# Learning a nanobody interface one swap at a time

The target is a DUF3168 domain-containing protein from Sphingomonadales, and the binder is a nanobody, numbered sequentially along its chain.

Target sequence: MTSMDAHFGRPNLLRNKDIRRRGADPLPLLLAQLLLRAGRPTVIDRTTSRPWASALFEGQRHTIWLRFSGAEAQKQKDRLLAGLDDAEWTLPGHFVADIAVDGEGVADEDVWVRLSALTIRDW

Starting nanobody, the first parent: QVQLVESGGGLVQAGGSLRLSCAASGSTFNPIAEGWYRQAPGKQRELVATILSSGATDYADSVKGRFTISRDNAKNTVYLQMNSLKPEDTAVYYCRHIGKISGTQRPYWGQGTQVTVSS

A model of the two together, with the target as the first chain:
């Protein structure tokens, strides 16, 4: 966010590798693929993402709320979740290390699911 | 037709050691990451250890310092050395390989091997 760090009096130095690591966020493509699996009129209600870092890995843990509506809601939830562990994802520069349901329920006649997905840079 | 075969599980007393192996059977493709996951009864499957194609490794906090992941690229085999085992480590352990072809990741799972740590 901050483009200058006047507090320290140092110039902002960016290494070439750090610039390259500021590439595309994997979340939009992941969400698009989740929606394709689920089918219309399923929507994404909310997402949050937290940095997930180790000594050598860079990644994010995403929490994704999906909402399924209408007569096919339960079937669409089942279709989304079927084979989720084996799903193929197309995410340039990243891979999905895991993805799983961490909450589900019914609200106002809609079916909802909360997913937890870990994306990690693959370079 | 890729199959991952885990071996090395079993029953061991607390404080003991086991070494899990995960060998690819048939053709393999260029993996970008391999890992070990575990699932205890009634619990969600959790990531235990990861190794990237670069050789970089990472571990869940609960196993750091006790478990070591390694890979023999010539044999397409991934290992998990588990030391100082605790009853809490009891679970089915799954090997996972992830590779990419044309930007699309293809994950593979093993069938699992039981590890039981008695007190």
């Amino acid at each position: 966010m901050t483009s200058m760090d006047a507090h320290f009096g140092r110039p902002n130095l960016l290494r070439n590798k750090d610039i390259r690591r500021r590439g595309a966020d994997p979340l939009p493509l992941l969400l698009a693929q989740l929606l394709l699996r689920a089918g219309r009129p399923t929507v994404i209600d909310r997402t949050t993402s937290r940095p997930w870092a180790s000594a050598l890995f860079e990644g994010q843990r995403h929490t994704i709320w999906l909402r399924f509506s209408g007569a096919e809601a339960q079937k669409q939830k089942d279709r989304l979740l079927a084979g989720l562990d084996d799903a193929e994802w197309t995410l340039p520069g990243h891979f999905v290390a895991d993805i799983a349901v961490d909450g589900e329920g019914v609200a106002d006649e809609d079916v909802w699911v909360r997913l937890s997905a870990l994306t990690i840079r693959d370079w | 037709q890729v199959q991952l075969v885990e071996s090395g599980g079993g029953l061991v007393q607390a404080g003991g050691s086991l070494r899990l192996s995960c060998a690819a059977s048939g053709s393999t493709f260029n993996p970008i990451a391999e890992g070990w996951y575990r699932q205890a009864p009634g619990k969600q499957r959790e990531l235990v250890a990861t190794i990237l194609s670069s050789g970089a490794t990472d571990y869940a906090d609960s196993v750091k310092g006790r478990f070591t992941i390694s890979r023999d690229n010539a044999k397409n085999t991934v290992y998990l050395q588990m030391n100082s085992l605790k009853p809490e480590d009891t679970a089915v352990y799954y090997c996972r390989h992830i590779g990419k072809i044309s930007g699309t990741q293809r994950p593979y799972w093993g069938q699992g091997t039981q590890v039981t740590v008695s007190s």

Every structure and every verdict on binding below comes from computation; nothing here was measured in an assay.

## Gly103 to Phe with Gln105 to Leu

Problem: Both swaps fall in CDR3 of the starting nanobody. Following Gly103 to Phe and Gln105 to Leu, how does the mutant compare with the parent in its predicted binding to the target?

Solution: It is predicted to bind far worse, so the parent stays. In the parent, Gln105 pairs backbone to backbone with target Trp89, and its side chain hydrogen-bonds to the backbone of target Val96. Gly103 only grazes target residues 89 to 91. The mutant has no dependable modelled pose. Leu cannot make the side-chain hydrogen bond, which may contribute, but the bulky Phe arrives at the same time and the two effects can't be separated.

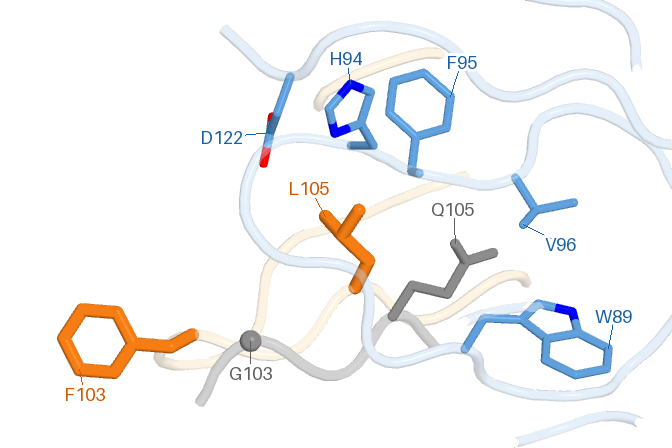
Gln105 to Leu and Gly103 to Phe, with the old side chains gray, the new ones orange, and target residues Trp89, His94, Phe95, Val96 and Asp122 blue. Here and below, any dashes link polar atoms that lie close in one sampled model; the text goes by what most predictions agree on, which may be fewer bonds.

## Thr50 to Glu with Thr104 to Val

Problem: Thr50 is in CDR2 and Thr104 in CDR3. What do Thr50 to Glu and Thr104 to Val together do to predicted affinity for the target?

Solution: They lower it, by a large margin in the prediction, and the parent stays. Parent Thr50 rests against target Phe57, while Thr104 touches target Glu88 and hydrogen-bonds to target Thr90. The mutant's pose can't be trusted, so its contacts explain little. One plausible cost is placing a charged Glu where Thr had met an aromatic ring; another is that Val cannot replace Thr104's hydrogen bond.

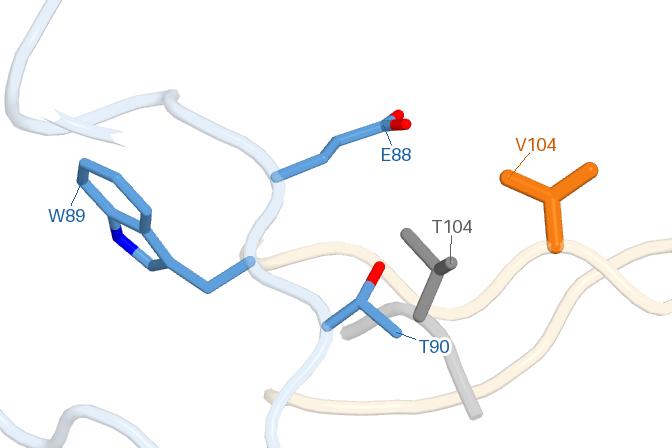
Thr104 to Val, laid onto the parent's pose, near target residues Glu88, Trp89 and Thr90.

## Ile32 to Leu

Problem: This single swap in CDR1 trades one greasy side chain for another of the same size. What does Ile32 to Leu do to the predicted interaction with the target?

Solution: It tightens the interaction greatly, according to the prediction, and this mutant becomes the new parent. Both Ile and Leu sit against target Phe95, so that contact alone doesn't explain the gain. Around it, the binder's Leu47 now meets target Asp98 and its Leu52 reaches target Ile120, while Tyr37, Gln44 and Thr50 each lose a contact. Since size and greasiness match, the difference in side-chain shape probably matters.

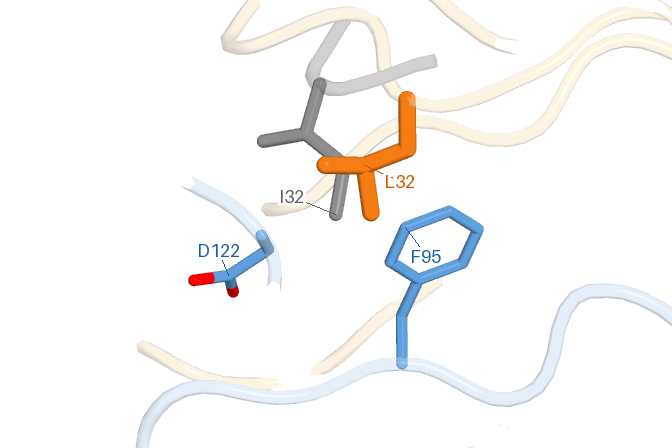
Ile32 to Leu, shown with target residues Phe95 and Asp122.

## Leu32 to Phe with Thr104 to Ile

Problem: Position 32 changes again, now alongside CDR3 position 104. Would the Leu32 to Phe, Thr104 to Ile mutant be a stronger or a weaker candidate for binding the target?

Solution: Weaker, and by a wide margin in the prediction; the parent stays. Phe32 still meets target Phe95 and adds target Asp122, but Ile104 keeps only the contact with target Glu88 and gives up the hydrogen bond to target Thr90. The whole modelled pose also shifts, and Leu47 and Leu52 lose the contacts they had just gained. The larger Phe ring may be hard to fit, though the paired swap leaves that unproven.

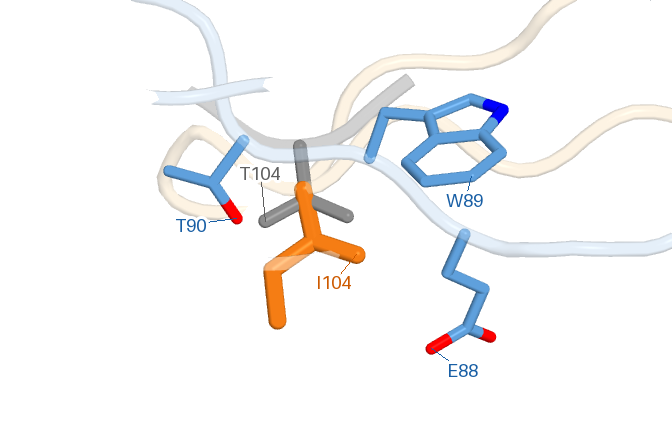
Thr104 to Ile, shown with target residues Glu88, Trp89 and Thr90.

## Gly103 to Tyr

Problem: Gly103 in CDR3 has no side chain beyond a hydrogen. Following Gly103 to Tyr, how does the mutant compare with the parent in predicted binding?

Solution: It is predicted to bind far worse than the parent, which is kept. The glycine brushes target Trp89, Thr90 and Leu91 without a firm contact, and the Tyr mutant yields no reliable pose. Only one residue changed, so the loss belongs to this swap. The likely reason is size: a large ring may not fit where there was almost nothing.

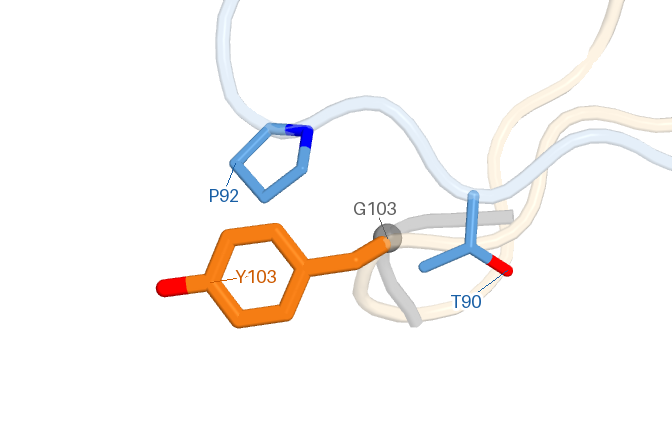
Gly103 to Tyr, shown with target residues Thr90 and Pro92.

## Ala56 to Gly with Ile98 to Thr

Problem: One swap trims a small CDR2 residue, and the other makes a greasy CDR3 residue more polar. What do Ala56 to Gly and Ile98 to Thr do to predicted affinity?

Solution: They leave it about unchanged, as far as the model can tell, and the parent stays. Ala56 had only light contact with target Trp52 and Ser54, and Gly56 has none that lasts. Ile98 had been against target Ala97, whereas Thr98 merely grazes target Val96. Elsewhere, contacts are both gained and lost, Tyr37's hydrogen bond to target Asp98 among the losses. These changes may offset one another.

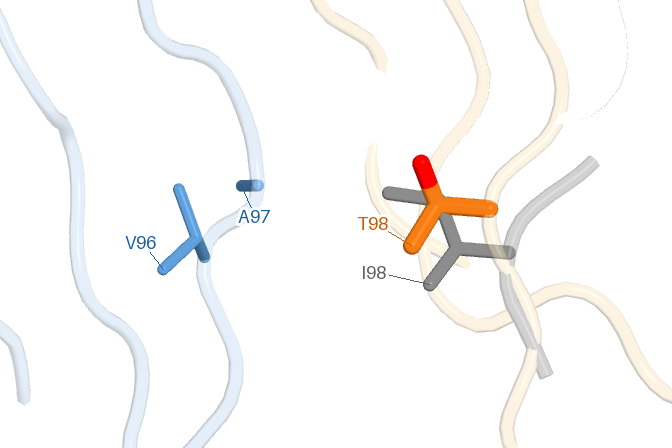
Ile98 to Thr, shown with target residues Val96 and Ala97.

## Gly103 to Ala

Problem: Here is the smallest possible side chain at CDR3 position 103. What does Gly103 to Ala do to the predicted interaction with the target?

Solution: It loosens the interaction, a plain predicted loss but a smaller one than Tyr103 brought. The parent stays. Gly and Ala graze the same three target residues, Trp89, Thr90 and Leu91, so the contacts don't explain the drop. Still, the trend fits a spot with little room for any side chain.

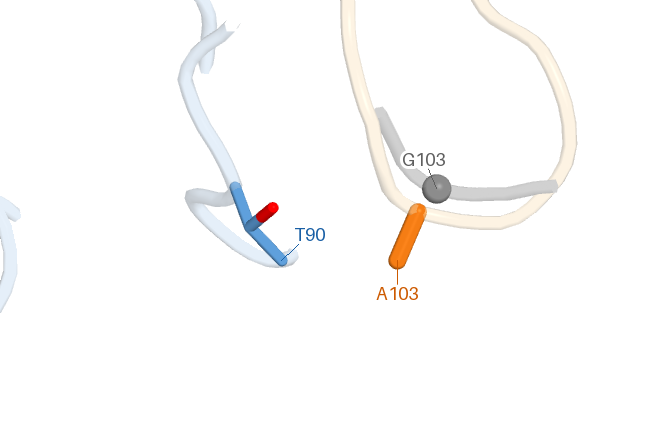
Gly103 to Ala, shown with target residue Thr90.

## Leu32 to Asn with Thr104 to Ile

Problem: CDR1 position 32 turns polar while CDR3 position 104 turns greasy. Would the Leu32 to Asn, Thr104 to Ile mutant be a stronger or a weaker candidate?

Solution: Weaker, on the model's plain verdict, so the parent stays. Asn32 still touches target Phe95, and Ile104 still touches target Glu88 but lacks the hydrogen bond to target Thr90. A polar Asn is probably a poorer partner for an aromatic ring than Leu is, yet this pair alone can't say which swap costs more.

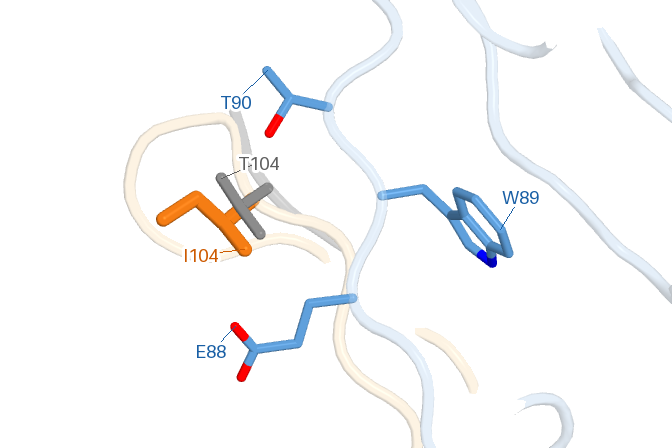
Thr104 to Ile in this mutant, shown with target residues Glu88, Trp89 and Thr90.

## Leu32 to Asn

Problem: Now the CDR1 swap stands alone. Following Leu32 to Asn, how does the mutant compare with the parent in predicted binding?

Solution: It is predicted to bind far worse, and the parent stays. Asn32 remains against target Phe95, so the listed contact hides the difference; the likely cost is polarity beside a greasy ring. The drop is larger than when Ile104 came along, so Ile at 104 can't be assumed to do harm of its own.

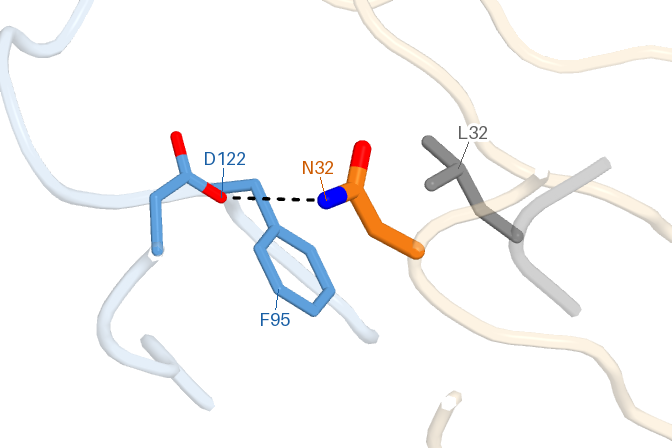
Leu32 to Asn, shown with target residues Phe95 and Asp122.

## Thr104 to Gln

Problem: This CDR3 swap keeps a polar side chain but lengthens it. What does Thr104 to Gln do to predicted affinity for the target?

Solution: It lowers it, plainly but not drastically, in the model's estimate. The parent stays. Gln104 still touches target Glu88 and hydrogen-bonds to that residue's backbone, but the parent's hydrogen bond to target Thr90 is gone. One hydrogen bond replaces another, so the greater size of Gln may be part of the cost.

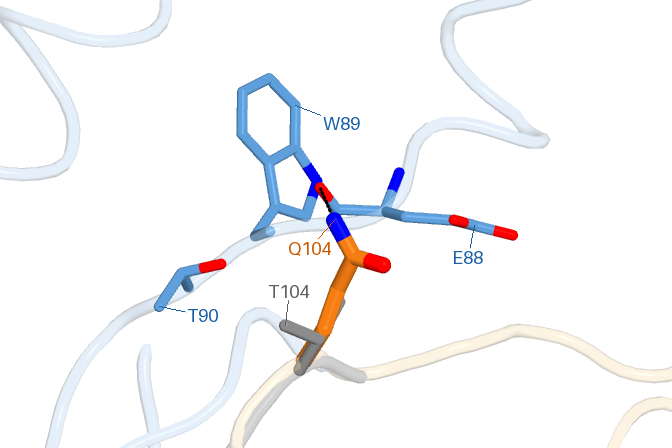
Thr104 to Gln, shown with target residues Glu88, Trp89 and Thr90.

## Leu32 to Trp with Arg106 to Phe

Problem: Two large aromatic residues enter, one in CDR1 and one in CDR3. What do Leu32 to Trp and Arg106 to Phe do to the predicted interaction?

Solution: They loosen it severely, the prediction says, and the parent stays. Arg106 forms a salt bridge with target Glu88 in the parent, and uncharged Phe cannot. Leu32 sits against target Phe95. With no trustworthy pose for the mutant, the lost charge pairing is a reasonable suspect, but Trp32 may be equally to blame.

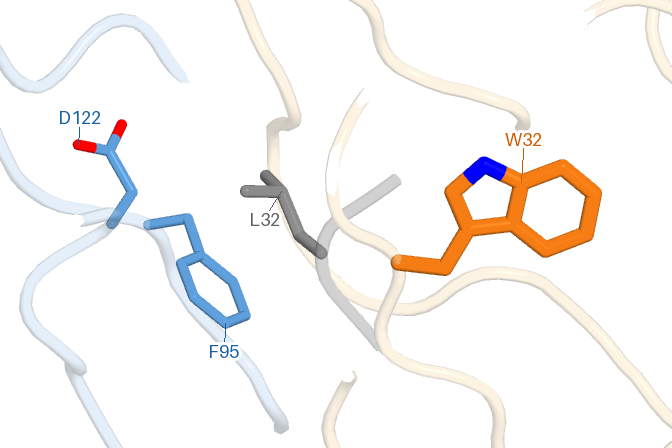
Leu32 to Trp, laid onto the parent's pose, near target residues Phe95 and Asp122.

## Asp58 to Ile with Lys100 to Arg

Problem: In CDR2 an acid becomes greasy, and in CDR3 one positive residue replaces another. Would the Asp58 to Ile, Lys100 to Arg mutant be a stronger or a weaker candidate?

Solution: Stronger, by a plain predicted margin, and it becomes the new parent. Asp58 had touched target Trp52 and paired with target Arg61; Ile58 gives up that salt bridge but meets Trp52 and target Leu118. Arg100 keeps Lys100's salt bridge with target Asp122 while losing hydrogen bonds to the backbones of target Leu91 and His94. Greasy contact at 58 may outweigh the lost charge pair, though the swaps weren't separated.

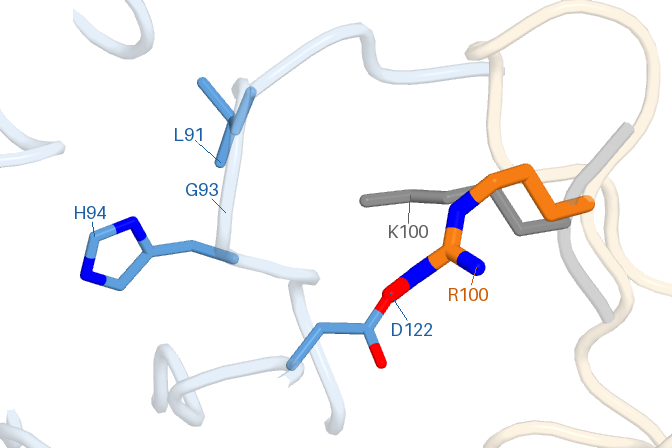
Lys100 to Arg, shown with target residues Leu91, Gly93, His94 and Asp122.

## Ala33 to Phe with Ser54 to Ala

Problem: A small CDR1 residue becomes a large aromatic one, and a CDR2 serine loses its hydroxyl. Following Ala33 to Phe and Ser54 to Ala, how does the mutant compare with the parent?

Solution: It is predicted to bind far worse, so the parent stays. Phe33 actually touches more of the target, adding Ala97 and Ile120 to Phe95, while position 54 has no steady contact before or after. Leu47 and Trp109 lose contacts with target Asp98 and Asp85. Phe's bulk may disturb its surroundings, but the pairing leaves this open.

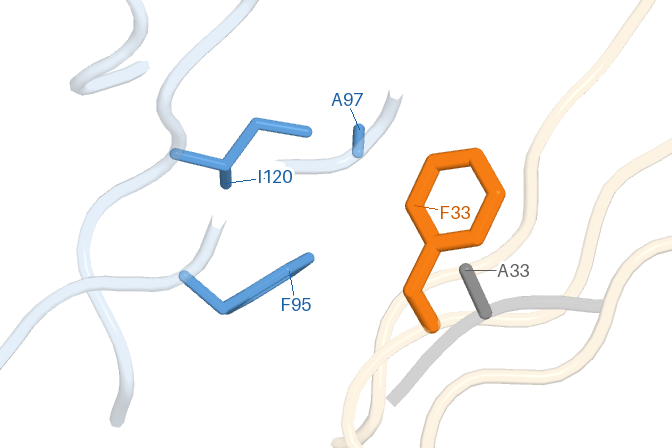
Ala33 to Phe, shown with target residues Phe95, Ala97 and Ile120.

## Gln105 to Trp with Pro107 to Tyr

Problem: Two CDR3 positions take on large aromatic side chains. What do Gln105 to Trp and Pro107 to Tyr do to predicted affinity?

Solution: They lower it greatly in the model, and the parent stays. Gln105 bonds to target Trp89 through its backbone and to the backbone of target Val96 through its side chain; Pro107 sits against target Asp86. No reliable pose emerges for the mutant. The added bulk is a likely problem, but neither swap can be singled out.

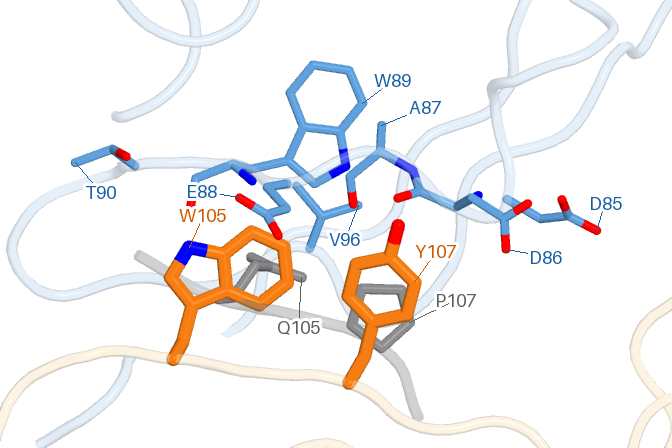
Gln105 to Trp and Pro107 to Tyr, laid onto the parent's pose, near target residues Asp85, Asp86, Ala87, Glu88, Trp89, Thr90 and Val96.

## Asn30 to Glu with Ala56 to Gly

Problem: CDR1 gains a negative charge, and CDR2 loses a methyl group. What do Asn30 to Glu and Ala56 to Gly do to the predicted interaction?

Solution: They tighten it, a plain predicted gain, and this mutant becomes the new parent. The reason isn't obvious at position 30: Asn30 had no steady contact, and Glu30 lies near target Asp122, which is also negative. Gly56 only grazes the target. Nearby, Ser54 gains a hydrogen bond to the backbone of target Leu56, and Ile58 now meets target Phe57, while Ile98 loses target Phe95. Those CDR2 gains may help, but credit can't be divided.

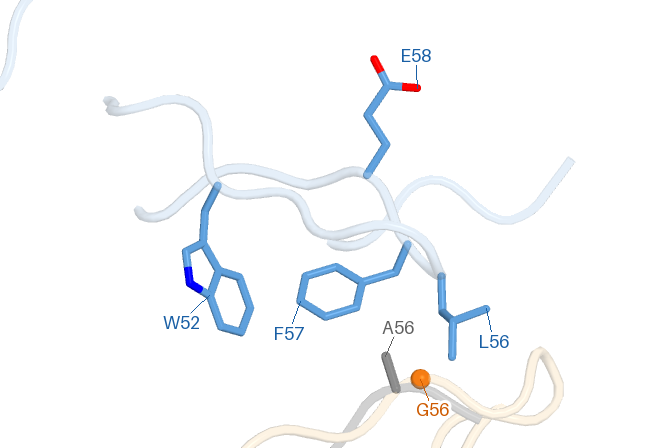
Ala56 to Gly, shown with target residues Trp52, Leu56, Phe57 and Glu58.

## Glu30 to Lys with Arg96 to Ile

Problem: CDR1 position 30 flips its charge, and CDR3 position 96 loses one. Would the Glu30 to Lys, Arg96 to Ile mutant be a stronger or a weaker candidate?

Solution: Weaker, and far so in the prediction; the parent stays. Lys30 might have been expected to suit target Asp122 better than Glu30 does, so simple charge matching doesn't account for the result. Arg96 hydrogen-bonds to the backbone of target Ala97, something the Ile side chain cannot do. That loss may matter, but the mutant has no dependable pose to confirm it.

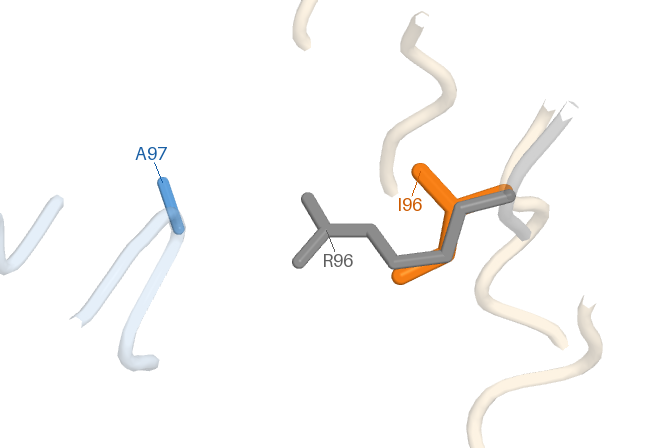
Arg96 to Ile, laid onto the parent's pose, near target residue Ala97.

## Leu32 to Ile with Thr57 to Ile

Problem: CDR1 position 32 returns to its starting residue, while CDR2 position 57 turns greasy. Following Leu32 to Ile and Thr57 to Ile, how does the mutant compare with the parent?

Solution: It is predicted to bind worse, by a plain margin, and the parent stays. Ile32 still meets target Phe95, and Ile57 only grazes target Leu56 and Phe57. Leu52 lets go of target Phe57, and Ser54 loses its hydrogen bond to the backbone of target Leu56. The result agrees with the earlier gain from Ile32 to Leu, though Ile57 may share the blame.

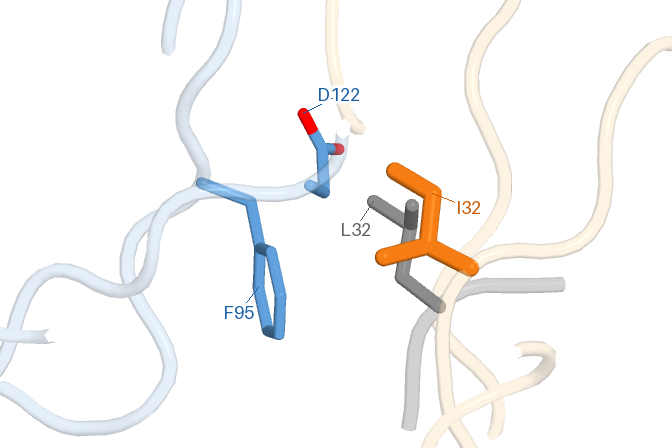
Leu32 to Ile, shown with target residues Phe95 and Asp122.

## The final design

The best design is therefore the parent carrying Asn30 to Glu, Ile32 to Leu, Ala56 to Gly, Asp58 to Ile and Lys100 to Arg. It is predicted to bind far better than the starting nanobody, and its modelled interface is a confident one.

Final nanobody: QVQLVESGGGLVQAGGSLRLSCAASGSTFEPLAEGWYRQAPGKQRELVATILSSGGTIYADSVKGRFTISRDNAKNTVYLQMNSLKPEDTAVYYCRHIGRISGTQRPYWGQGTQVTVSS

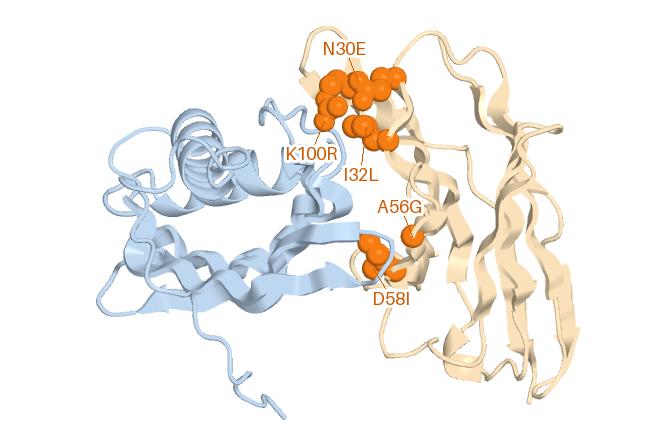
The whole final complex, with the target pale blue, the binder pale orange, and side chains that differ from the start shown as orange spheres.

## What this target wants from a binder

The predictions favor a greasy patch ringed by polar and charged contacts. At binder position 32, against target Phe95, they favor Leu: Asn alone costs a great deal, and Ile, Phe and Trp all appear in weaker mutants, though Phe and Trp were only tried with partners. Position 58 seems to suit a greasy Ile near target Trp52, Phe57 and Leu118, with the doubt that Arg100 arrived alongside it.

CDR3 carries much of the rest. Position 103 should stay Gly, since even Ala is predicted to cost something and Tyr far more. Position 104 favors a small polar Thr that reaches target Thr90; Gln alone is weaker, while the effect of Ile or Val remains unseparated. A positive residue at 100 can pair with target Asp122, and Arg106 pairs with target Glu88. Gln105 bonds to target Trp89 and Val96, and Arg96 to Ala97. Replacements at 96, 105 and 106 failed in the model only as parts of pairs, so keeping these residues is the cautious choice.

What to avoid, then, is bulk at 103 and polarity at 32, and probably large aromatics at 33, 105 and 107. Glu30 and Gly56 belong to the best design, but the contacts don't show why Glu30 should help, and Gly56 made no clear difference when paired with Thr98. Both are better treated as open questions than as rules.